# Fitting a minibinder to a nucleotidyl transferase domain

This site mixes hydrophobic side chains with charged and polar ones. A binder has to cover the former without stranding the latter, because a polar group stripped of water needs a new partner. The target is a polymerase nucleotidyl transferase domain-containing protein from a Campylobacteraceae bacterium.

Target sequence: MIQLDEIMTQLQKHKEILHDRYSVKKIGVFGSYARGTATSESDIDFYVIFEEKTVDNITGLWIYLEELFQRKVDLIHYHQRLREGLKREIEKEIVYG

Starting minibinder, 85 residues: QRHLRSDDELIRILRELIEEVRRSSGPWSPEFIDEIKDVLNDILVDEDDEDRITIDELMAMSRDTLIRALELFYRIAKFFERYEQ

Predicted starting complex, target first:
Amino acid sequence: MIQLDEIMTQLQKHKEILHDRYSVKKIGVFGSYARGTATSESDIDFYVIFEEKTVDNITGLWIYLEELFQRKVDLIHYHQRLREGLKREIEKEIVYG
Amino acid sequence: QRHLRSDDELIRILRELIEEVRRSSGPWSPEFIDEIKDVLNDILVDEDDEDRITIDELMAMSRDTLIRALELFYRIAKFFERYEQ
């Protein structure tokens, strides 16, 4: 099972691709992988801030990350009206790449 | 009118849209694509943001890409449902 530190290493390794191809300004991991409670069946929860939010950038990044990590990914993007409970959970546990 | 769709409503709509796209090879009517645009923008942006997803962007997608986009937004809506009060 992939561990958080390997996920973070891969995000750093691919940082230029994520920025240049998908407009990623900032990306982090939250949820079970950040908390250390993930199982081999857990989705990886990414939180992303884009410079340009388009369907191509969001779906392209999602596909790219699923291929990179070979498992299901939840991709949550920043917006101002993000639900308060989710926002608090992300802020408490986020590990940025 | 200002009624935000509930997460349950968005989930139901997205499921129906995915099913319709799987059933057909396109091309999709402008009215159908406009419905997808509105639903995805409801999930992508809040009230203060301009719509980011355009009809042209969606019309340029292959069937497989459109299905993947709809599935992603379905997962986002399901994820938000967990944090509903």
């Amino acid at each position: 099972m992939i561990q958080l530190d390997e996920i973070m290493t891969q995000l750093q390794k691919h940082k230029e691709i994520l920025h240049d191809r998908y407009s990623v300004k900032k990306i982090g991991v939250f949820g079970s992988y950040a908390r250390g409670t993930a199982t081999s069946e857990s989705d990886i929860d990414f939180y992303v801030i884009f410079e340009e939010k388009t369907v191509d950038n969001i779906t392209g990044l999602w596909i790219y990350l699923e291929e990179l990590f070979q498992r299901k990914v939840d991709l949550i993007h920043y917006h101002q009206r993000l639900r308060e409970g989710l926002k608090r959970e992300i802020e408490k546990e986020i590990v940025y790449g | 009118q200002r009624h935000l769709r509930s997460d349950d409503e968005l989930i139901r709509i997205l499921r129906e849209l995915i099913e319709e796209v799987r059933r057909s090879s396109g091309p999709w009517s402008p009215e159908f694509i406009d419905e997808i645009k509105d639903v995805l923008n409801d999930i992508l942006v809040d009230e203060d943001d301009e719509d980011r997803i355009t009809i042209d962007e969606l019309m340029a997608m292959s069937r497989d890409t459109l299905i993947r986009a709809l599935e992603l937004f379905y997962r986002i809506a399901k994820f938000f449902e967990r944090y509903e009060q």

All structures and binding effects here come from computer prediction, with no laboratory measurement behind them.

Initially, the binder's fourth helix lays Leu72 against target Ile58, Thr59 and Trp62, and Phe79 against target Phe30, Ile76 and Leu86. Leu44, in its second helix, meets target Ile58 and His77. Every change below is made to the binder and compared with the working design, the best one so far.

## Around target Ile58 and Gln80

Val45→Ala leaves the predicted hold on the target about as it was. This loop valine has no steady contact, whereas alanine rests against target Gln80 and shares a backbone hydrogen bond with it. Binder Asp42 gains a salt bridge to target Arg81, but Leu44 loses its packing, so gains and losses may cancel.

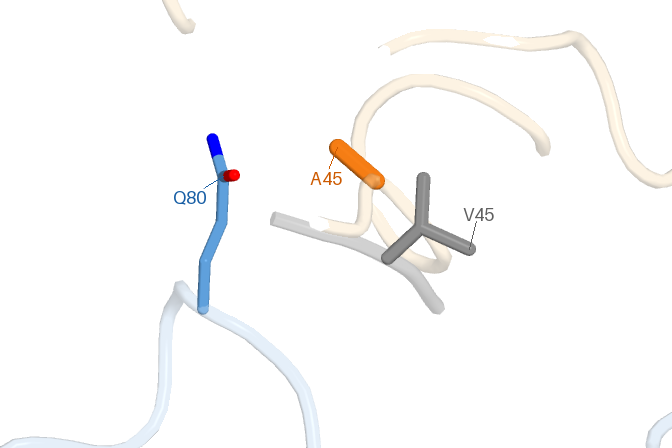
Val45→Ala beside target Gln80, with the old side chain gray, the new one orange and target residues blue. Throughout, dashed lines are the polar contacts of just the one model drawn; a bond that most other predictions lack is treated as absent in the text.

The mutant carrying Ala69→Thr and Glu71→Trp is modelled to engage the target about as strongly as the working design. Both positions lie in the fourth helix. Threonine, like alanine, only grazes target Val55 and Thr59, and tryptophan gives up glutamate's glancing contact with target Trp62. The extra bulk finds little to hold.

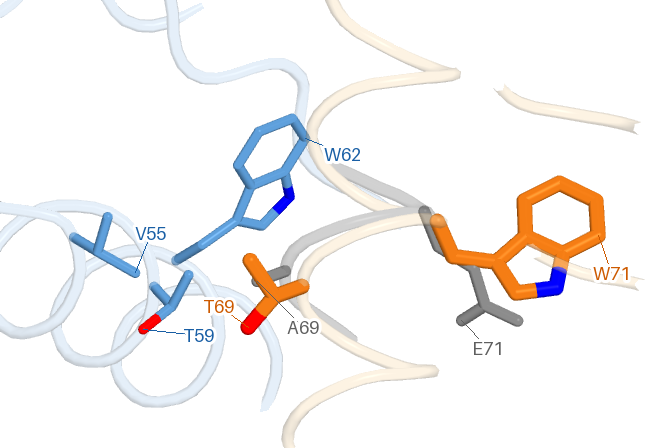
Ala69→Thr and Glu71→Trp with target Val55, Thr59 and Trp62.

There is reason to expect that Leu44→Phe makes binding neither stronger nor weaker. The ring keeps leucine's contacts with target Ile58 and His77 and reaches Val55, while its backbone hydrogen-bonds to target Lys53. In this setting, either hydrophobic side chain seems to serve.

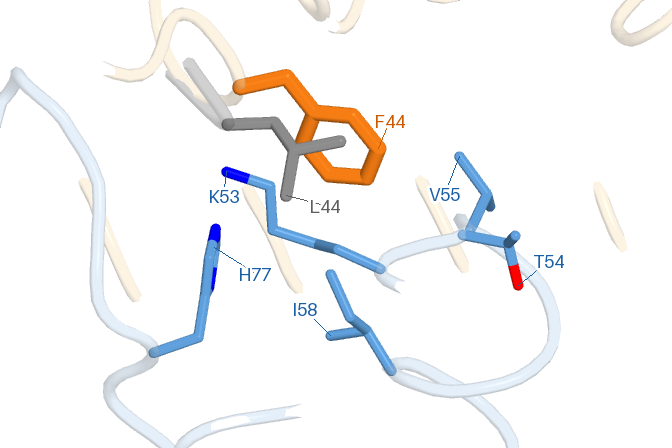
Leu44→Phe among target Lys53, Thr54, Val55, Ile58 and His77.

The Asp46→Gln mutant is predicted to associate about as readily as the working design. The loop aspartate skims target His79 and Gln80, and glutamine skims Lys53 and Gln80. With contact so light, the charge apparently matters little here.

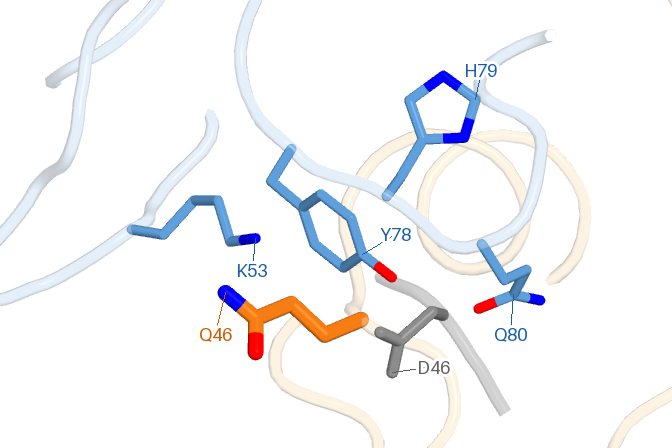
Asp46→Gln near target Lys53, Tyr78, His79 and Gln80, with the old binder laid onto the new pose.

Once Phe73→Ile is made, the computed interaction is essentially preserved. This fourth-helix phenylalanine only brushes target Ile58, and isoleucine has no steady contact, so there was probably little to lose.

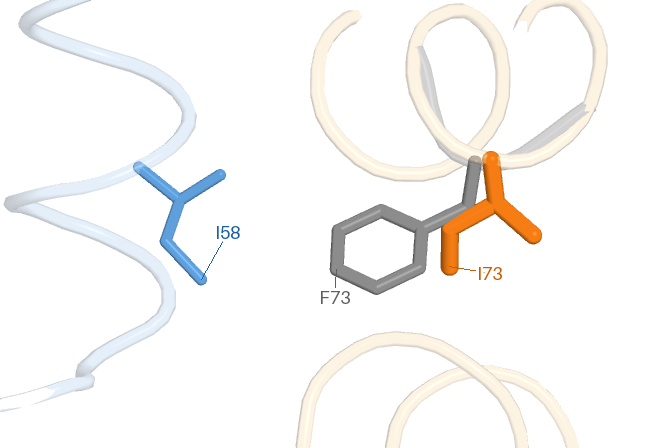
Phe73→Ile beside target Ile58.

## The binder's loops and fourth helix

Pairing Asp46→Glu with Tyr83→Trp is predicted to be inconsequential. The longer acid forms a salt bridge with target Lys53, while tryptophan, in the binder's tail, covers target Leu86 and Glu89 just as tyrosine does. Binder Leu44 slips off target Ile58. An exposed salt bridge competes with water, which may limit its value.

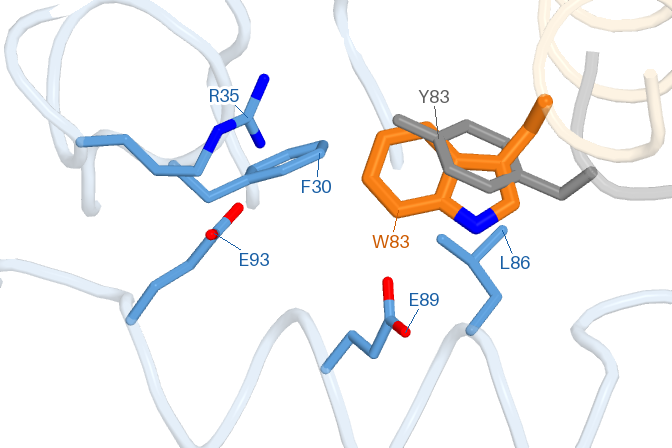
Tyr83→Trp with target Phe30, Arg35, Leu86, Glu89 and Glu93, the old binder laid onto the new pose.

Arg52→Asn with Phe73→Ile leaves the modelled hold much the same. Asparagine removes a positive loop charge near target Lys53, but neither new side chain makes steady contact. Any repulsion relieved seems too small to matter. None of the changes so far is kept.

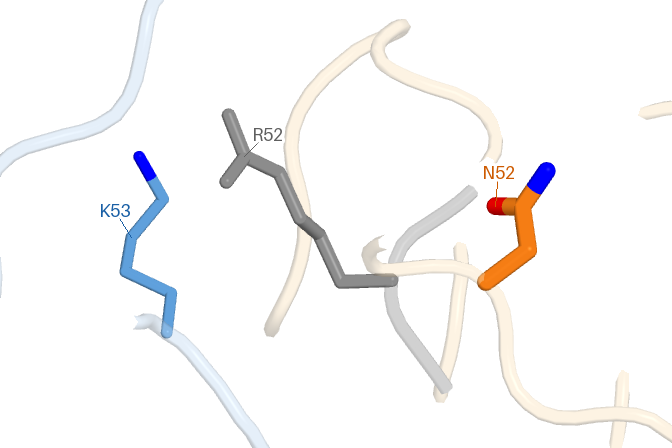
Arg52→Asn near target Lys53.

The mutant with Leu44→Gln and Phe79→Tyr is predicted to engage the target far less strongly than the working design. No reliable bound arrangement emerges. Both changes bring polar groups to hydrophobic contacts: an amide by target Ile58, and a hydroxyl by target Phe30, Ile76 and Leu86. Burying either could be costly, but their effects cannot be separated.

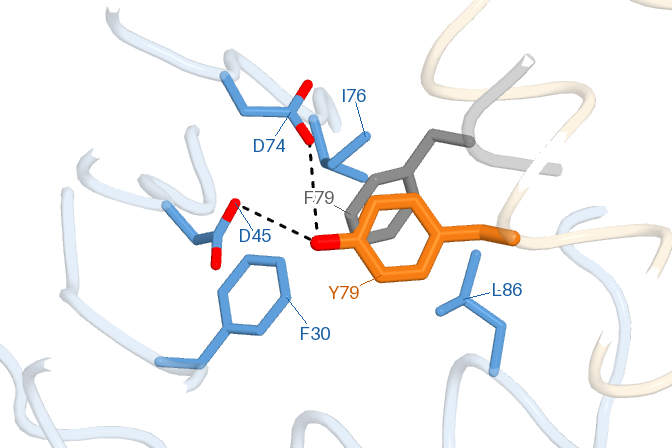
Phe79→Tyr among target Phe30, Asp45, Asp74, Ile76 and Leu86.

Arg75→Ala together with Tyr83→Lys is expected to make binding much stronger. In the fourth helix, arginine forms salt bridges with target Asp43 and Asp74 and a hydrogen bond to the Val73 backbone, but lies near the like charge of Lys72. Alanine makes no steady contact. Lysine at 83 gives up tyrosine's packing and merely grazes target Arg83 and Leu86.

The gains appear elsewhere: the backbones of binder Asp42 and Ile43 now hydrogen-bond to target His79, and that of Ile43 also to His77. Binder Leu44 moves onto target Lys53 and Thr54. Perhaps shedding the old contacts lets the binder settle differently, though neither change can take the credit alone. This mutant becomes the working design.

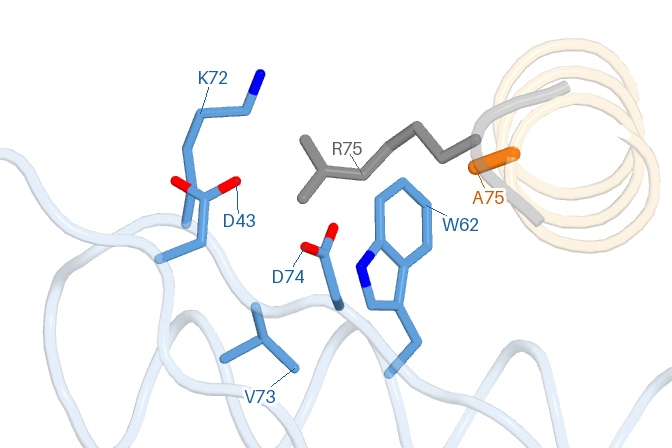
Arg75→Ala with target Asp43, Trp62, Lys72, Val73 and Asp74.

## Along target His77 to Arg83

The Leu44→Met mutant is predicted to associate far less readily than this working design. Leucine packs against target Lys53 and Thr54 while its backbone bonds to His77; with methionine, the model cannot place the binder reliably. Methionine is hydrophobic too, and phenylalanine was tolerated in the starting design, so side-chain shape or flexibility may matter in the present arrangement.

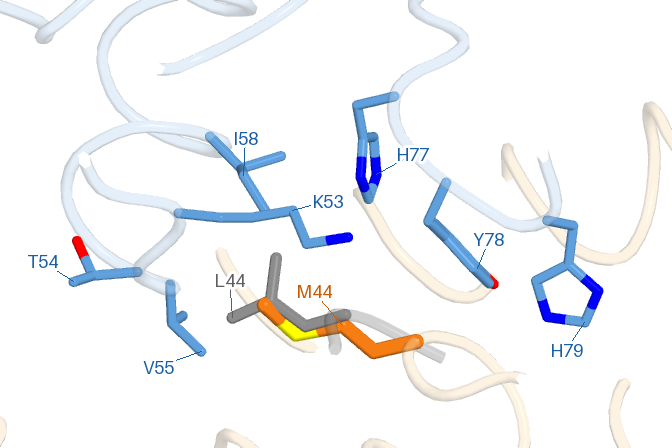
Leu44→Met among target Lys53, Thr54, Val55, Ile58, His77, Tyr78 and His79.

Once Phe80→Gln is made, the computed interaction is severely undermined. This fourth-helix ring lies against target His79, Arg81 and Leu82, with its backbone bonded to target Arg83. The mutant has no dependable docked structure, plausibly because a flexible amide cannot replace a broad nonpolar face.

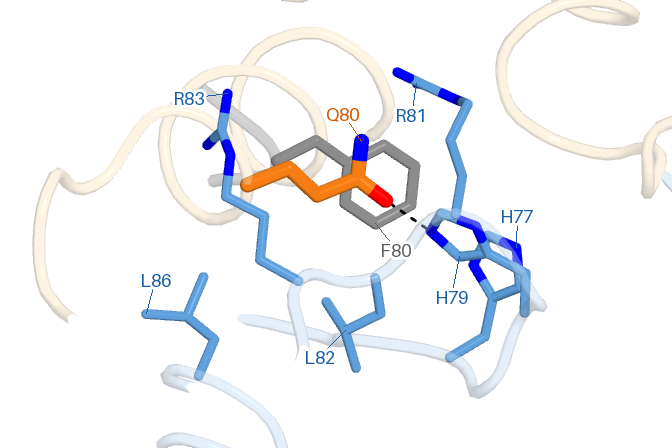
Phe80→Gln with target His77, His79, Arg81, Leu82, Arg83 and Leu86.

Glu47→Lys is predicted to be highly detrimental. The loop glutamate bonds to target Gln80 through its backbone, which lysine could also do, yet the complex becomes uncertain. Reversing the charge near target Arg81 may be responsible, though the contacts do not establish this.

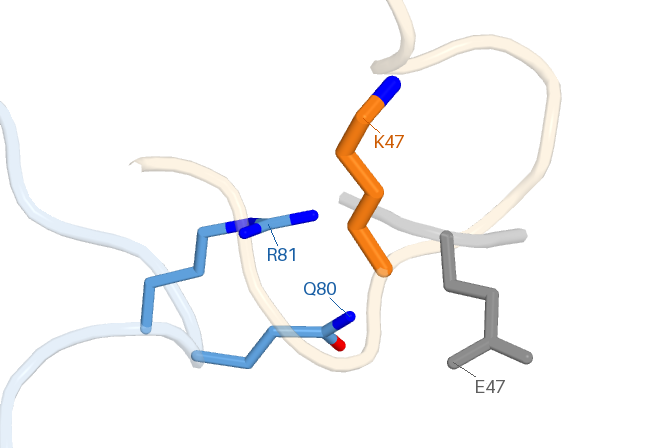
Glu47→Lys near target Gln80 and Arg81.

Leu44→Lys with Phe79→Glu leaves the predicted hold far looser. No credible binding mode remains. Lysine replaces a leucine packed against the positive target Lys53, and glutamate replaces a ring nestled among target Phe30, Ile76, Leu82 and Ile90. Repulsion, a buried charge, or both could account for the loss.

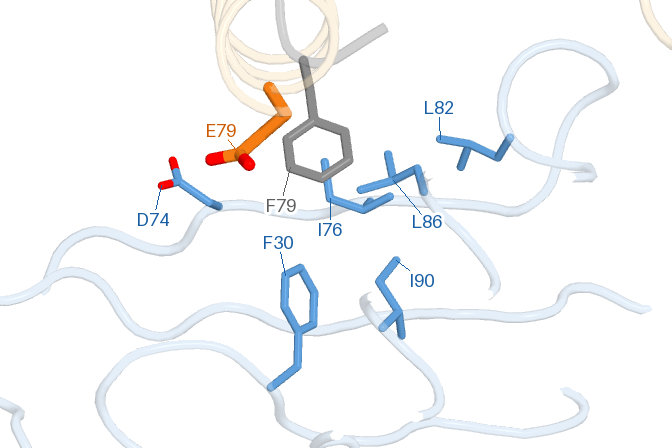
Phe79→Glu among target Phe30, Asp74, Ile76, Leu82, Leu86 and Ile90.

## The binder's second helix and tail

The Ile43→Leu mutant is modelled to engage the target more strongly than the working design. Position 43 keeps its backbone hydrogen bond to target His77 but loses the one to His79, and binder Leu44 loses its bond to His77. Meanwhile binder Phe80 gains packing on target His77, and binder Glu84 bonds to the backbone of target Gly85. Leucine branches farther from the backbone than isoleucine and suits helices better, so the benefit may be indirect. This mutant becomes the working design.

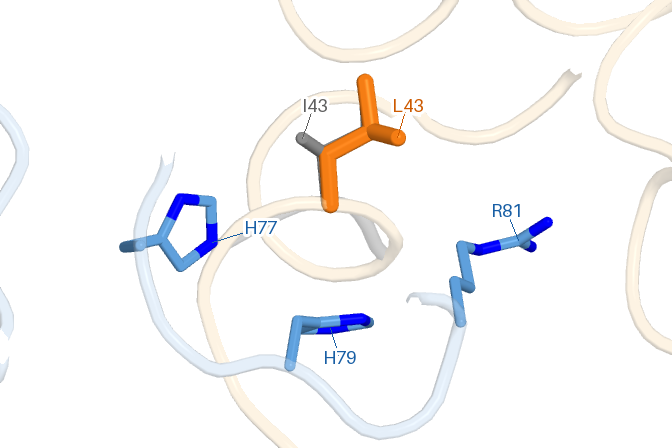
Ile43→Leu with target His77, His79 and Arg81.

There is reason to expect that Asn41→Ser makes binding much weaker. This second-helix asparagine has no steady target contact, yet the mutant cannot be docked with confidence. The contacts offer no explanation, and an effect on the binder's own fold is only a guess.

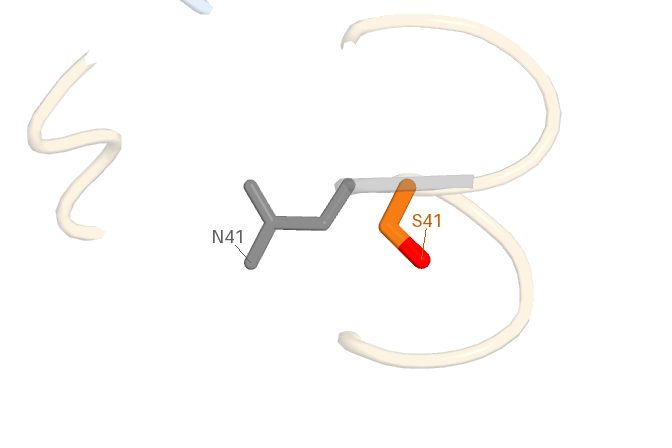
Asn41→Ser, with no target residue close enough to be drawn.

The mutant combining Leu44→Phe and Glu84→Asn is predicted to associate far less readily than the working design. Its position on the target is unresolved. Leucine now fits against target Lys53, Thr54, Val55 and Ile58, where a ring might be crowded. Asparagine, meanwhile, cannot reproduce the tail glutamate's salt bridge to target Arg88. Phenylalanine was harmless in the starting design, but the surroundings have shifted, so either change could be responsible.

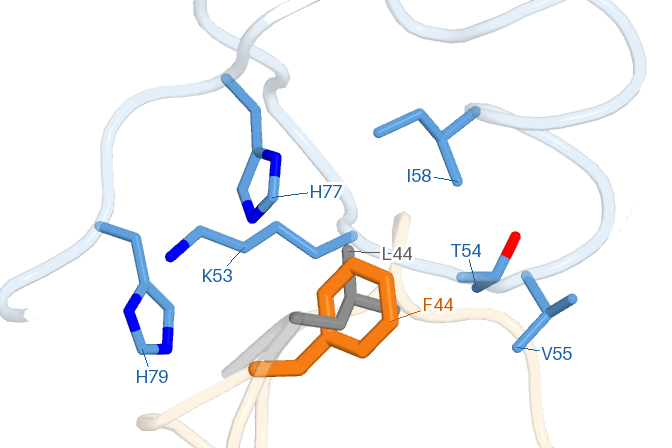
Leu44→Phe among target Lys53, Thr54, Val55, Ile58, His77 and His79, with the mutant laid onto the earlier design's pose.

## What this target wants

The best design carries Ile43→Leu, Arg75→Ala and Tyr83→Lys. Its interface is modelled with confidence, and it is predicted to bind far better than the starting design.

Final sequence: QRHLRSDDELIRILRELIEEVRRSSGPWSPEFIDEIKDVLNDLLVDEDDEDRITIDELMAMSRDTLIRALELFYAIAKFFERKEQ

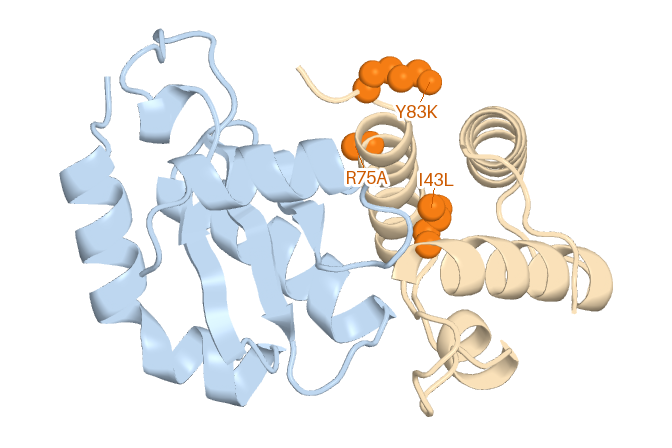
The whole final complex, with the target pale blue, the binder pale orange and side chains that differ from the start as orange spheres.

The predictions favor hydrophobic anchors on the binder: Leu44 against target Lys53 to Val55 and Ile58, Phe79 among target Phe30, Ile76, Leu82 and Ile90, and Phe80 against target His77, His79, Arg81 and Leu82. Single changes support Leu44 and Phe80, whereas Phe79 is only altered alongside position 44. Binder Leu72, never varied, covers target Ile58, Thr59 and Trp62.

Around these anchors, the models favor leucine at binder position 43, Ala75 paired with Lys83, and backbone hydrogen bonds from binder residues 42, 43 and 45 to the target's His77 to Arg81 stretch. Binder acids meet the target's positive rim: Asp7 pairs with Arg81 and Arg83, Asp46 and Asp49 with Lys53, and Glu84 with Arg88.

The predictions argue against polar or charged replacements for the anchors, methionine at binder position 44, lysine at 47 and serine at 41. Extra bulk or new salt bridges at the edges bring no reliable computed gain.